The surface this nanobody covers on its target, a peroxiredoxin from Aquitalea, is made mostly of loops, with a short stretch of helix alongside. It offers two tryptophans, a tyrosine, charged side chains and exposed backbone.

Target sequence: MFIRPPAKLLALAALLLLTALPARSASLEVGQPVPPFVLHALDGQTISSAQLQGQVVVLNLWATWCSYCREEMPALQNYYLRHQQQGLQVFAVSMDEASEDQNVRAIMQQFAYTGAVGRDSKLAGFGRIWRLPMTFVIDRQGILRRDGSVGSPTVDEKVLEAEVTPWLQAK

Starting nanobody sequence: QVQLQESGGGLVEAGGSLRLSCLGSGLFSSLQFVGWFRQAPGKEREFVASINGDGGYTNYADSVKGRFTISRDNAKNTVYLQMSSLKPEDTAVYYCAGDTRGGGDVWGQGTQVTVSS

The two are predicted to dock like this:
Amino acid sequence: MFIRPPAKLLALAALLLLTALPARSASLEVGQPVPPFVLHALDGQTISSAQLQGQVVVLNLWATWCSYCREEMPALQNYYLRHQQQGLQVFAVSMDEASEDQNVRAIMQQFAYTGAVGRDSKLAGFGRIWRLPMTFVIDRQGILRRDGSVGSPTVDEKVLEAEVTPWLQAK
Amino acid sequence: QVQLQESGGGLVEAGGSLRLSCLGSGLFSSLQFVGWFRQAPGKEREFVASINGDGGYTNYADSVKGRFTISRDNAKNTVYLQMSSLKPEDTAVYYCAGDTRGGGDVWGQGTQVTVSS
Repeated sequence: MFIRPPAKLLALAALLLLTALPARSASLEVGQPVPPFVLHALDGQTISSAQLQGQVVVLNLWATWCSYCREEMPALQNYYLRHQQQGLQVFAVSMDEASEDQNVRAIMQQFAYTGAVGRDSKLAGFGRIWRLPMTFVIDRQGILRRDGSVGSPTVDEKVLEAEVTPWLQAK
Repeated sequence: QVQLQESGGGLVEAGGSLRLSCLGSGLFSSLQFVGWFRQAPGKEREFVASINGDGGYTNYADSVKGRFTISRDNAKNTVYLQMSSLKPEDTAVYYCAGDTRGGGDVWGQGTQVTVSS
């Protein structure tokens, strides 16, 4: 005589599976999934990290007053133009106050990649924003491949080819 | 070469105030950013606040926003952290750090802040 599990135990198991996906920690780590984020683009569009699955994402945190940020943005433009058809998304996320929004828009008109507004975006998982610029690289599966909060703060075309292009070629 | 030295830590009751100082020597003006970080026992070091070279841009962790103010006096080679409405969870060793263009981070030795309930 074998004992069948009661239907209530199966229902509890299903409920536990629904709660088995806790919110991720706020910390970033290369090789781990990034926490969910939301970008508020300059054109008013809201873009979630879930919508970016399957694409390689470059997040570049900058500000109008940051001369080093301004110096690297043309290199990011040149890289974007070479690779944009390969599933690359590039977001320049302004850390400026609202009083600078007109300047942010004017600067972003020089570039083909997408401008976003940091203060209106949900980037809590990227929360060691103590210096600029910061460039983060996120692969097609949402895994962090470059942590822009550590190491050298700037990128150039050589760095972008070395650190982003391999992930464009991966599946 | 820049060296940083924190001071102004101590014991304070909850709701109280302290001002931390970060004194720089050497090429202090070469620091693009100066930041305050803190580390509580058994926890990772966390960001508190930062300020850029001319003092025009500041950034704060959400946990301290509205209670702490960072400022910079380049004539005195000093960055300040004015802490008010202190809570027991603000208890930590506070570190000052500086960043130069391509030069990496420089860190101070730290100063203890203890907030009693």

Both chains are numbered sequentially, without an antibody numbering scheme. At the start, the binder's F33, F37, F47 and S50 gather around target W130, and its D99 and D105 form salt bridges with target R131. Binder F33, N52 and Y57 lie against target W65. On the helix, binder Q32 and R101 meet target Y68, and R101 also pairs with target E71.

All structures and all shifts in binding described here are computed, and none has been checked by measurement. Each mutant is made from, and compared with, the best design so far, called the template.

## Mutant 1: G103A/G104S

Would you expect G103A/G104S, in CDR3, to help this binder engage the target?

Result: No, predicted engagement seems unaffected. Neither glycine has a steady contact with the target. The new A103 only grazes target G151, and S104 still finds no lasting partner, so the added atoms appear to contribute little. The starting design remains the template.

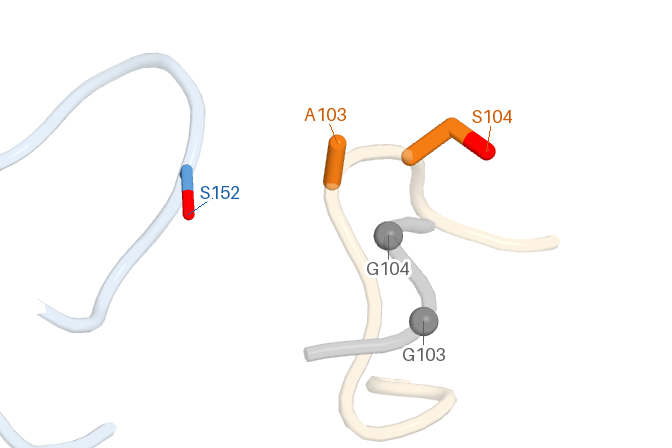
G103A/G104S near target S152, with the old binder laid onto the new pose, old side chains in gray, new ones in orange and target residues in blue. Throughout, dashed lines are the polar contacts of just the one model drawn; the discussion ignores those that don't recur across predictions.

## Mutant 2: N52H/D99S/G103A

How does N52H/D99S/G103A affect this binder compared with the template?

Result: It is predicted to outperform the template. In CDR2, H52 rests against target W65 as the asparagine did. In CDR3, S99 stays against target W130 and R131 but trades the aspartate's salt bridge with R131 for a hydrogen bond, while A103 brushes target G151 and S152. The binder's pose also shifts.

A negative charge at binder position 99 thus seems dispensable, and a histidine ring may suit the flat face of a tryptophan, but no single change can be credited. All three are carried forward.

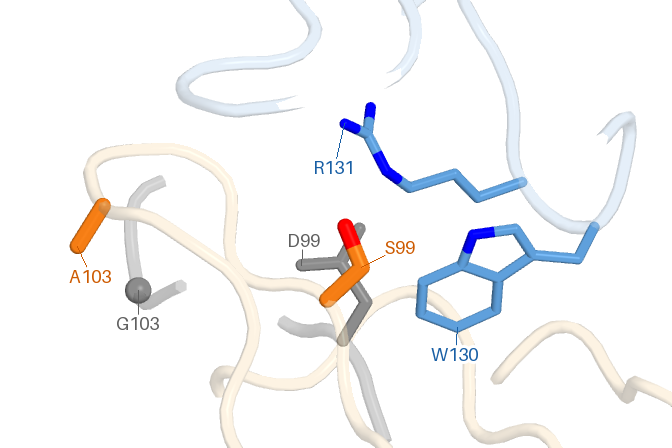
D99S and G103A, with target W130 and R131.

## Mutant 3: A97T

Is the A97T mutant predicted to be a stronger binder than the template?

Result: No, it is predicted to be weaker. Binder A97, at the base of CDR3, lightly touches target W130. With threonine there, the binder cannot be placed reliably, so its new contacts are unknown. A branched, polar side chain may fit poorly where a methyl group sits beside the tryptophan. The template keeps A97.

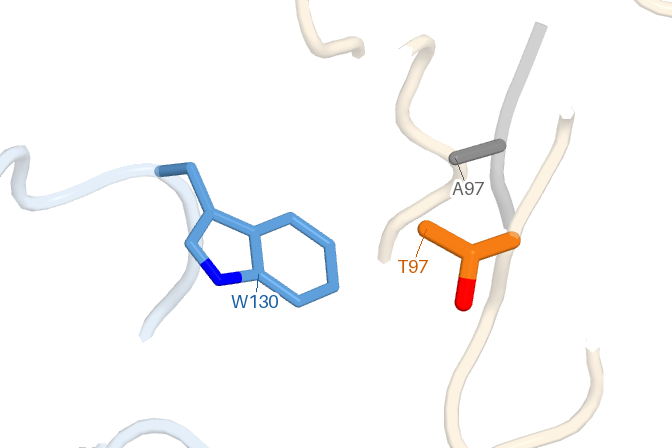
A97T, with target W130.

## Mutant 4: G35E/S99N

What impact does G35E/S99N have on predicted binding strength?

Result: Predicted binding strength decreases sharply. In the template, G35 of CDR1 just reaches target W130, while S99 lies against that ring and hydrogen-bonds to target R131. The mutant has no dependable pose. Glutamate may force bulk and charge into a tight space beside the tryptophan, although its effect cannot be separated from that of S99N. Neither change is kept.

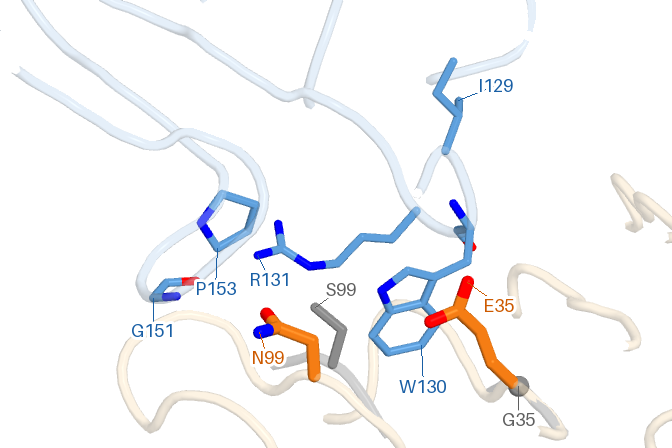
G35E/S99N laid onto the template's pose, with target I129, W130, R131, G151 and P153.

## Mutant 5: Q32L/A97M

Should Q32L/A97M be expected to make the binder stick better to the target?

Result: No, it makes predicted binding far worse. Binder Q32, in CDR1, leans on target Y68 in the template, and binder A97 borders target W130. After the changes, no convincing complex emerges. Leucine removes a polar amide, and methionine is much longer than alanine. Together with A97T, this suggests limited room at position 97, though Q32L may share the blame. Both changes are dropped.

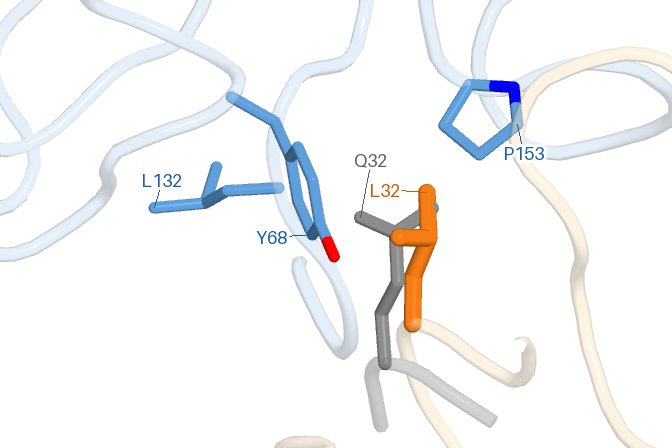
Q32L, with target Y68, L132 and P153.

## Mutant 6: G98A/R101Y

Would you expect G98A/R101Y, in CDR3, to help this binder engage the target?

Result: No, it is expected to hinder engagement. The template's R101 lies along target Y68 and forms a salt bridge with target E71, while its G98 skims target W130. The mutant's placement is uncertain. Tyrosine cannot supply the positive charge for that bridge, which is a plausible cost, but alanine at 98 could also crowd or reshape the loop. The template is unchanged.

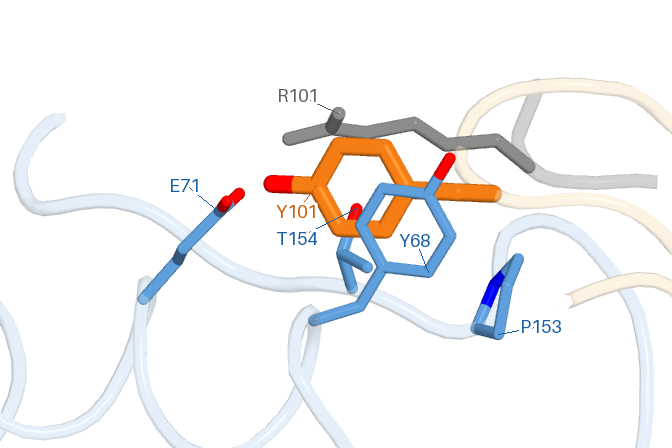
R101Y, with target Y68, E71, P153 and T154.

## Mutant 7: S99L/A103H/G104T

How does the CDR3 mutant S99L/A103H/G104T compare with the template?

Result: It is predicted to underperform by a wide margin. In the template, S99 hydrogen-bonds to target R131, A103 grazes target G151 and S152, and G104 grazes G151. The mutant gives no trustworthy pose from which to read contacts. Leucine's side chain cannot make the serine's hydrogen bond, and all three replacements are larger, so lost polarity and crowding are both possible causes. None is carried forward.

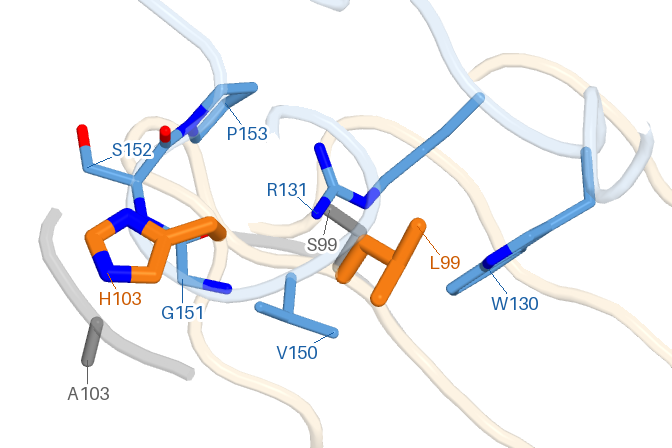
S99L and A103H laid onto the template's pose, with target W130, R131 and V150 through P153.

## Mutant 8: G35F/Y57I/R101H

Is G35F/Y57I/R101H expected to bind more strongly than the template?

Result: No, its modelled binding is much weaker. The changes reach three parts of the interface: binder G35 beside target W130, binder Y57 of CDR2 on target W65, and binder R101 on target Y68 and E71. No reliable arrangement is found for the mutant. Phenylalanine may overfill the glycine's space, isoleucine gives up an aromatic face, and the shorter, mostly neutral histidine is a poor salt-bridge partner. Any of these could contribute, and the template stays.

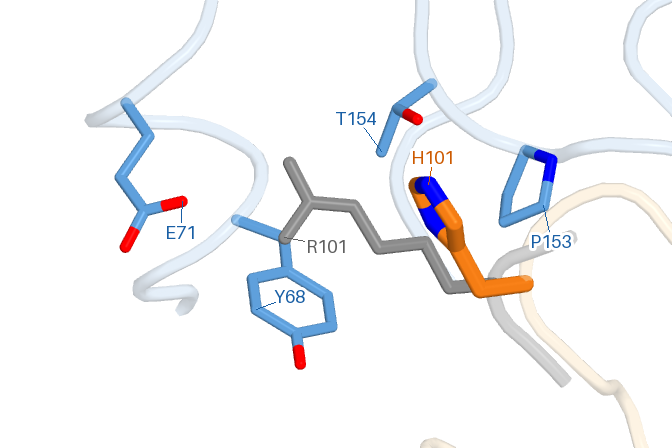
R101H laid onto the template's pose, with target Y68, E71, P153 and T154.

## Mutant 9: S50R/S99F

What does S50R/S99F do to computed binding strength?

Result: Computed binding strength falls steeply. Both of the template's serines sit against target W130. S50, in CDR2, hydrogen-bonds to its backbone, and S99 hydrogen-bonds to target R131. How the mutant would dock is unresolved. Two large side chains at once may leave too little room for the tryptophan, but the share of each is unknown. Both serines stay.

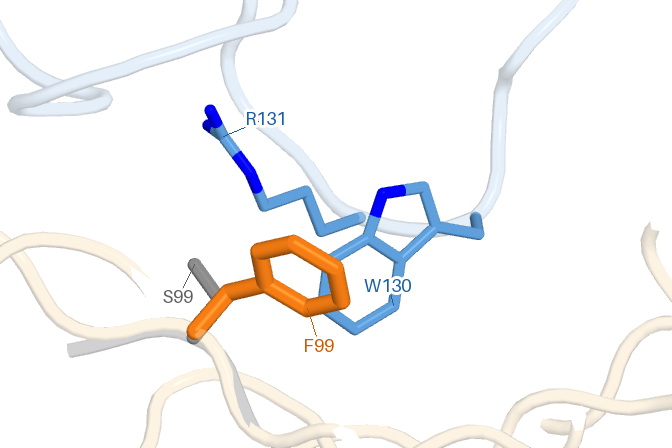
S99F laid onto the template's pose, with target W130 and R131.

## Mutant 10: G102E

Is G102E, in CDR3, predicted to make the binder stick better?

Result: Yes, it improves predicted binding. The glutamate makes only glancing contact with target S152, just as the glycine did, so the contacts do not explain the gain. Replacing a flexible glycine might steady the loop. E102 joins the template.

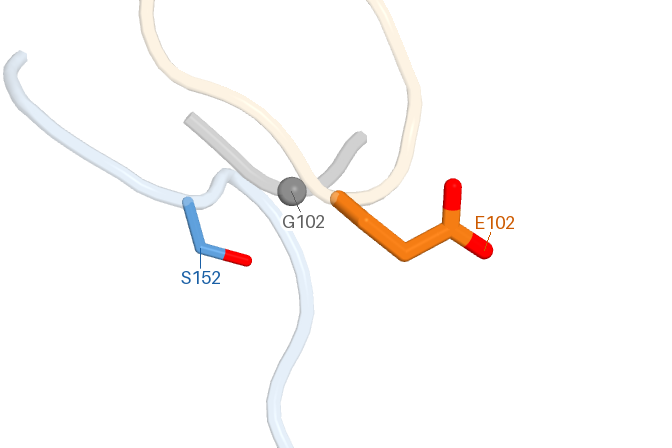
G102E, with target S152.

## Mutant 11: Q32N/G55S/T100Q

Would you expect Q32N/G55S/T100Q to help this binder engage the target?

Result: Yes, it is predicted to help. Binder N32 keeps the contact with target Y68 and adds a hydrogen bond to the backbone of target L132. Being one carbon shorter than glutamine may position its amide better. In CDR2, S55 settles against target W65, where glycine had no steady contact, and the unchanged D54 gains a hydrogen bond to target S67. In CDR3, Q100 only brushes target P153, like the threonine before it.

The contacts point toward positions 32 and 55, but neither is tested alone. All three changes enter the template.

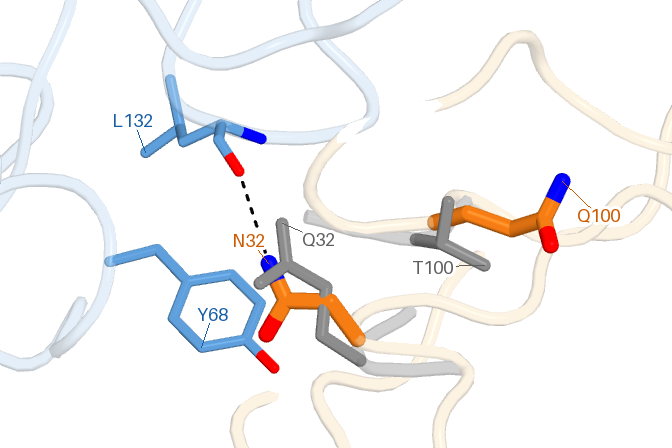
Q32N and T100Q, with target Y68 and L132 and the old binder laid onto the new pose.

## Mutant 12: E102Y

How does E102Y affect this binder relative to the template?

Result: It is modelled as outperforming the template. Binder E102 by now skims target S152, P153 and T154, whereas Y102 rests firmly against T154. The broad ring probably offers this loop more packing surface than glutamate does. The gain also suggests that position 102 has no particular need for a negative charge. Y102 is carried forward.

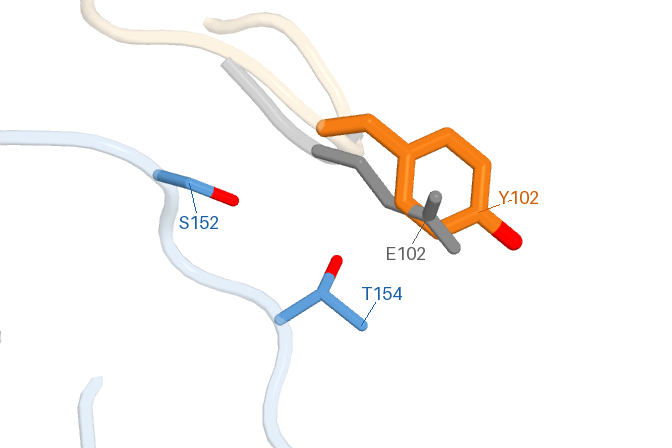
E102Y, with target S152 and T154.

## Mutant 13: G53L/G104S

Is the G53L/G104S mutant computed to be a stronger binder than the template?

Result: Yes, it is predicted to be stronger. Binder position 53, in CDR2, has no steady target contact as either glycine or leucine. Binder S104 grazes target G151 and S152 as the glycine did, and the hydrogen bond from binder D54 to target S67 disappears. These contacts leave the improvement unexplained, and an effect on loop shape is only a possibility. G104S also appears in the neutral mutant 1, but in a different background, so G53L cannot be given sole credit. Both changes are kept.

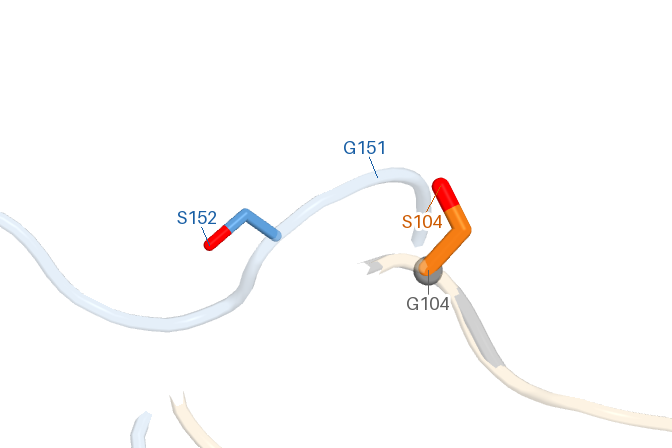
G104S, with target G151 and S152.

## Mutant 14: F33E

What is the impact of F33E, in CDR1, on modelled binding strength?

Result: Modelled binding strength decreases greatly. Binder F33 spans target W65, W130, R131 and L132. Glutamate still lies against R131 and hydrogen-bonds to the L132 backbone, but leaves both tryptophans. The loss spreads: binder S50 and D105 no longer press on W130, and binder N59 loses its hydrogen bond to the backbone of target I129. The phenyl ring appears to be a hydrophobic anchor that helps seat the surrounding interface, a role one new hydrogen bond cannot fill. F33 stays.

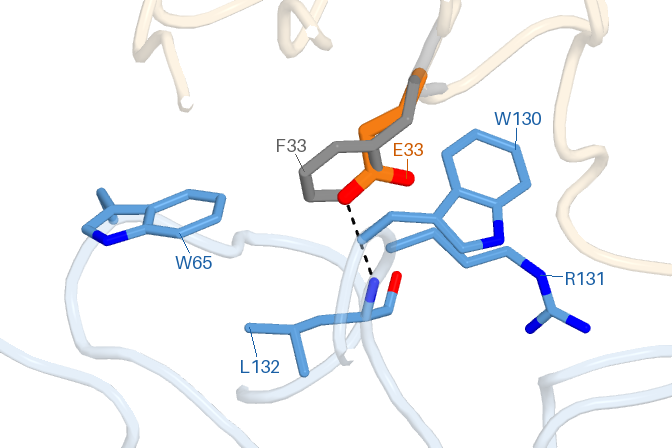
F33E, with target W65, W130, R131 and L132.

## Mutant 15: S50R/Y102S/S104T

Would you predict that S50R/Y102S/S104T makes the binder stick better?

Result: No, it makes predicted binding worse. The template's Y102 rests on target T154 and hydrogen-bonds through its backbone to target S152, while S102 only brushes that loop. Binder T104 keeps a light touch on target G151 but not S152. Binder N59 loses its bond to target I129 and binder D105 its packing on target W130, although binder R101 gains a backbone-to-backbone hydrogen bond with T154.

Binder R50 retains the serine's packing and backbone hydrogen bond with W130, so arginine can apparently be accommodated here and need not explain mutant 9 by itself. Losing the tyrosine ring is a likely cost, but it is not isolated. None of these changes is kept.

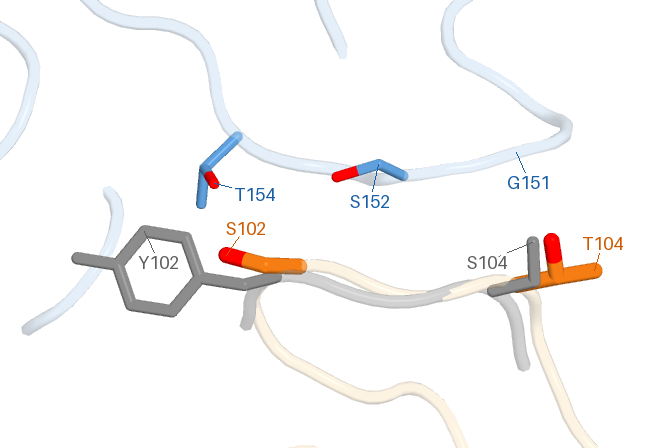
Y102S and S104T, with target G151, S152 and T154.

## The best design and what the target favors

The best design overall is mutant 13, which carries Q32N/N52H/G53L/G55S/D99S/T100Q/G102Y/G103A/G104S relative to the start. It is predicted to bind far better than the starting nanobody, and its interface is modelled with confidence.

Final sequence: QVQLQESGGGLVEAGGSLRLSCLGSGLFSSLNFVGWFRQAPGKEREFVASIHLDSGYTNYADSVKGRFTISRDNAKNTVYLQMSSLKPEDTAVYYCAGSQRYASDVWGQGTQVTVSS

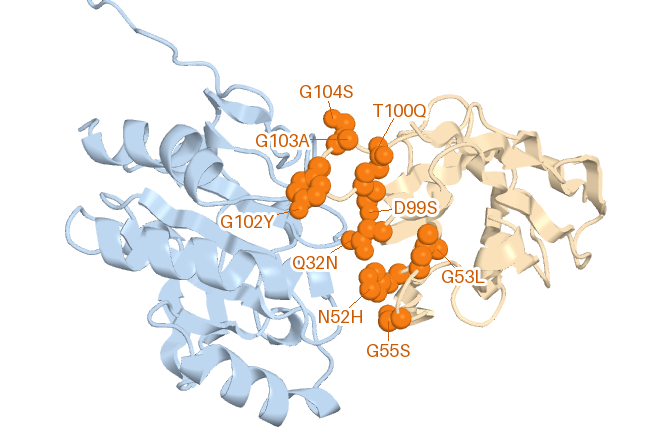
The whole final complex, with the target in pale blue, the binder in pale orange and the side chains that differ from the start as orange spheres.

The predictions favor an aromatic core around the target's two tryptophans. Binder F33 touches both and has the clearest individual support. Framework F37 and F47 add to the cover on target W130, and binder H52 and Y57 lie on target W65. Small residues at binder positions 35, 97, 98 and 99 seem to suit the space near target W130 and R131, though only position 97 is tested alone.

Around that core, the favored design matches charges, pairing its R101 with target E71 and its D105 with target R131. Its short polar side chains N32, S50 and N59 hydrogen-bond to the target backbone at L132, W130 and I129, respectively. At binder position 102, a tyrosine against target T154 is preferred to glutamate, and glutamate to glycine.

The predictions argue against trading the binder's F33 ring for a negative charge or enlarging its A97. More tentatively, because those changes come in groups, they also disfavor bulk at binder positions 35 and 99 and the loss of the positive charge at 101.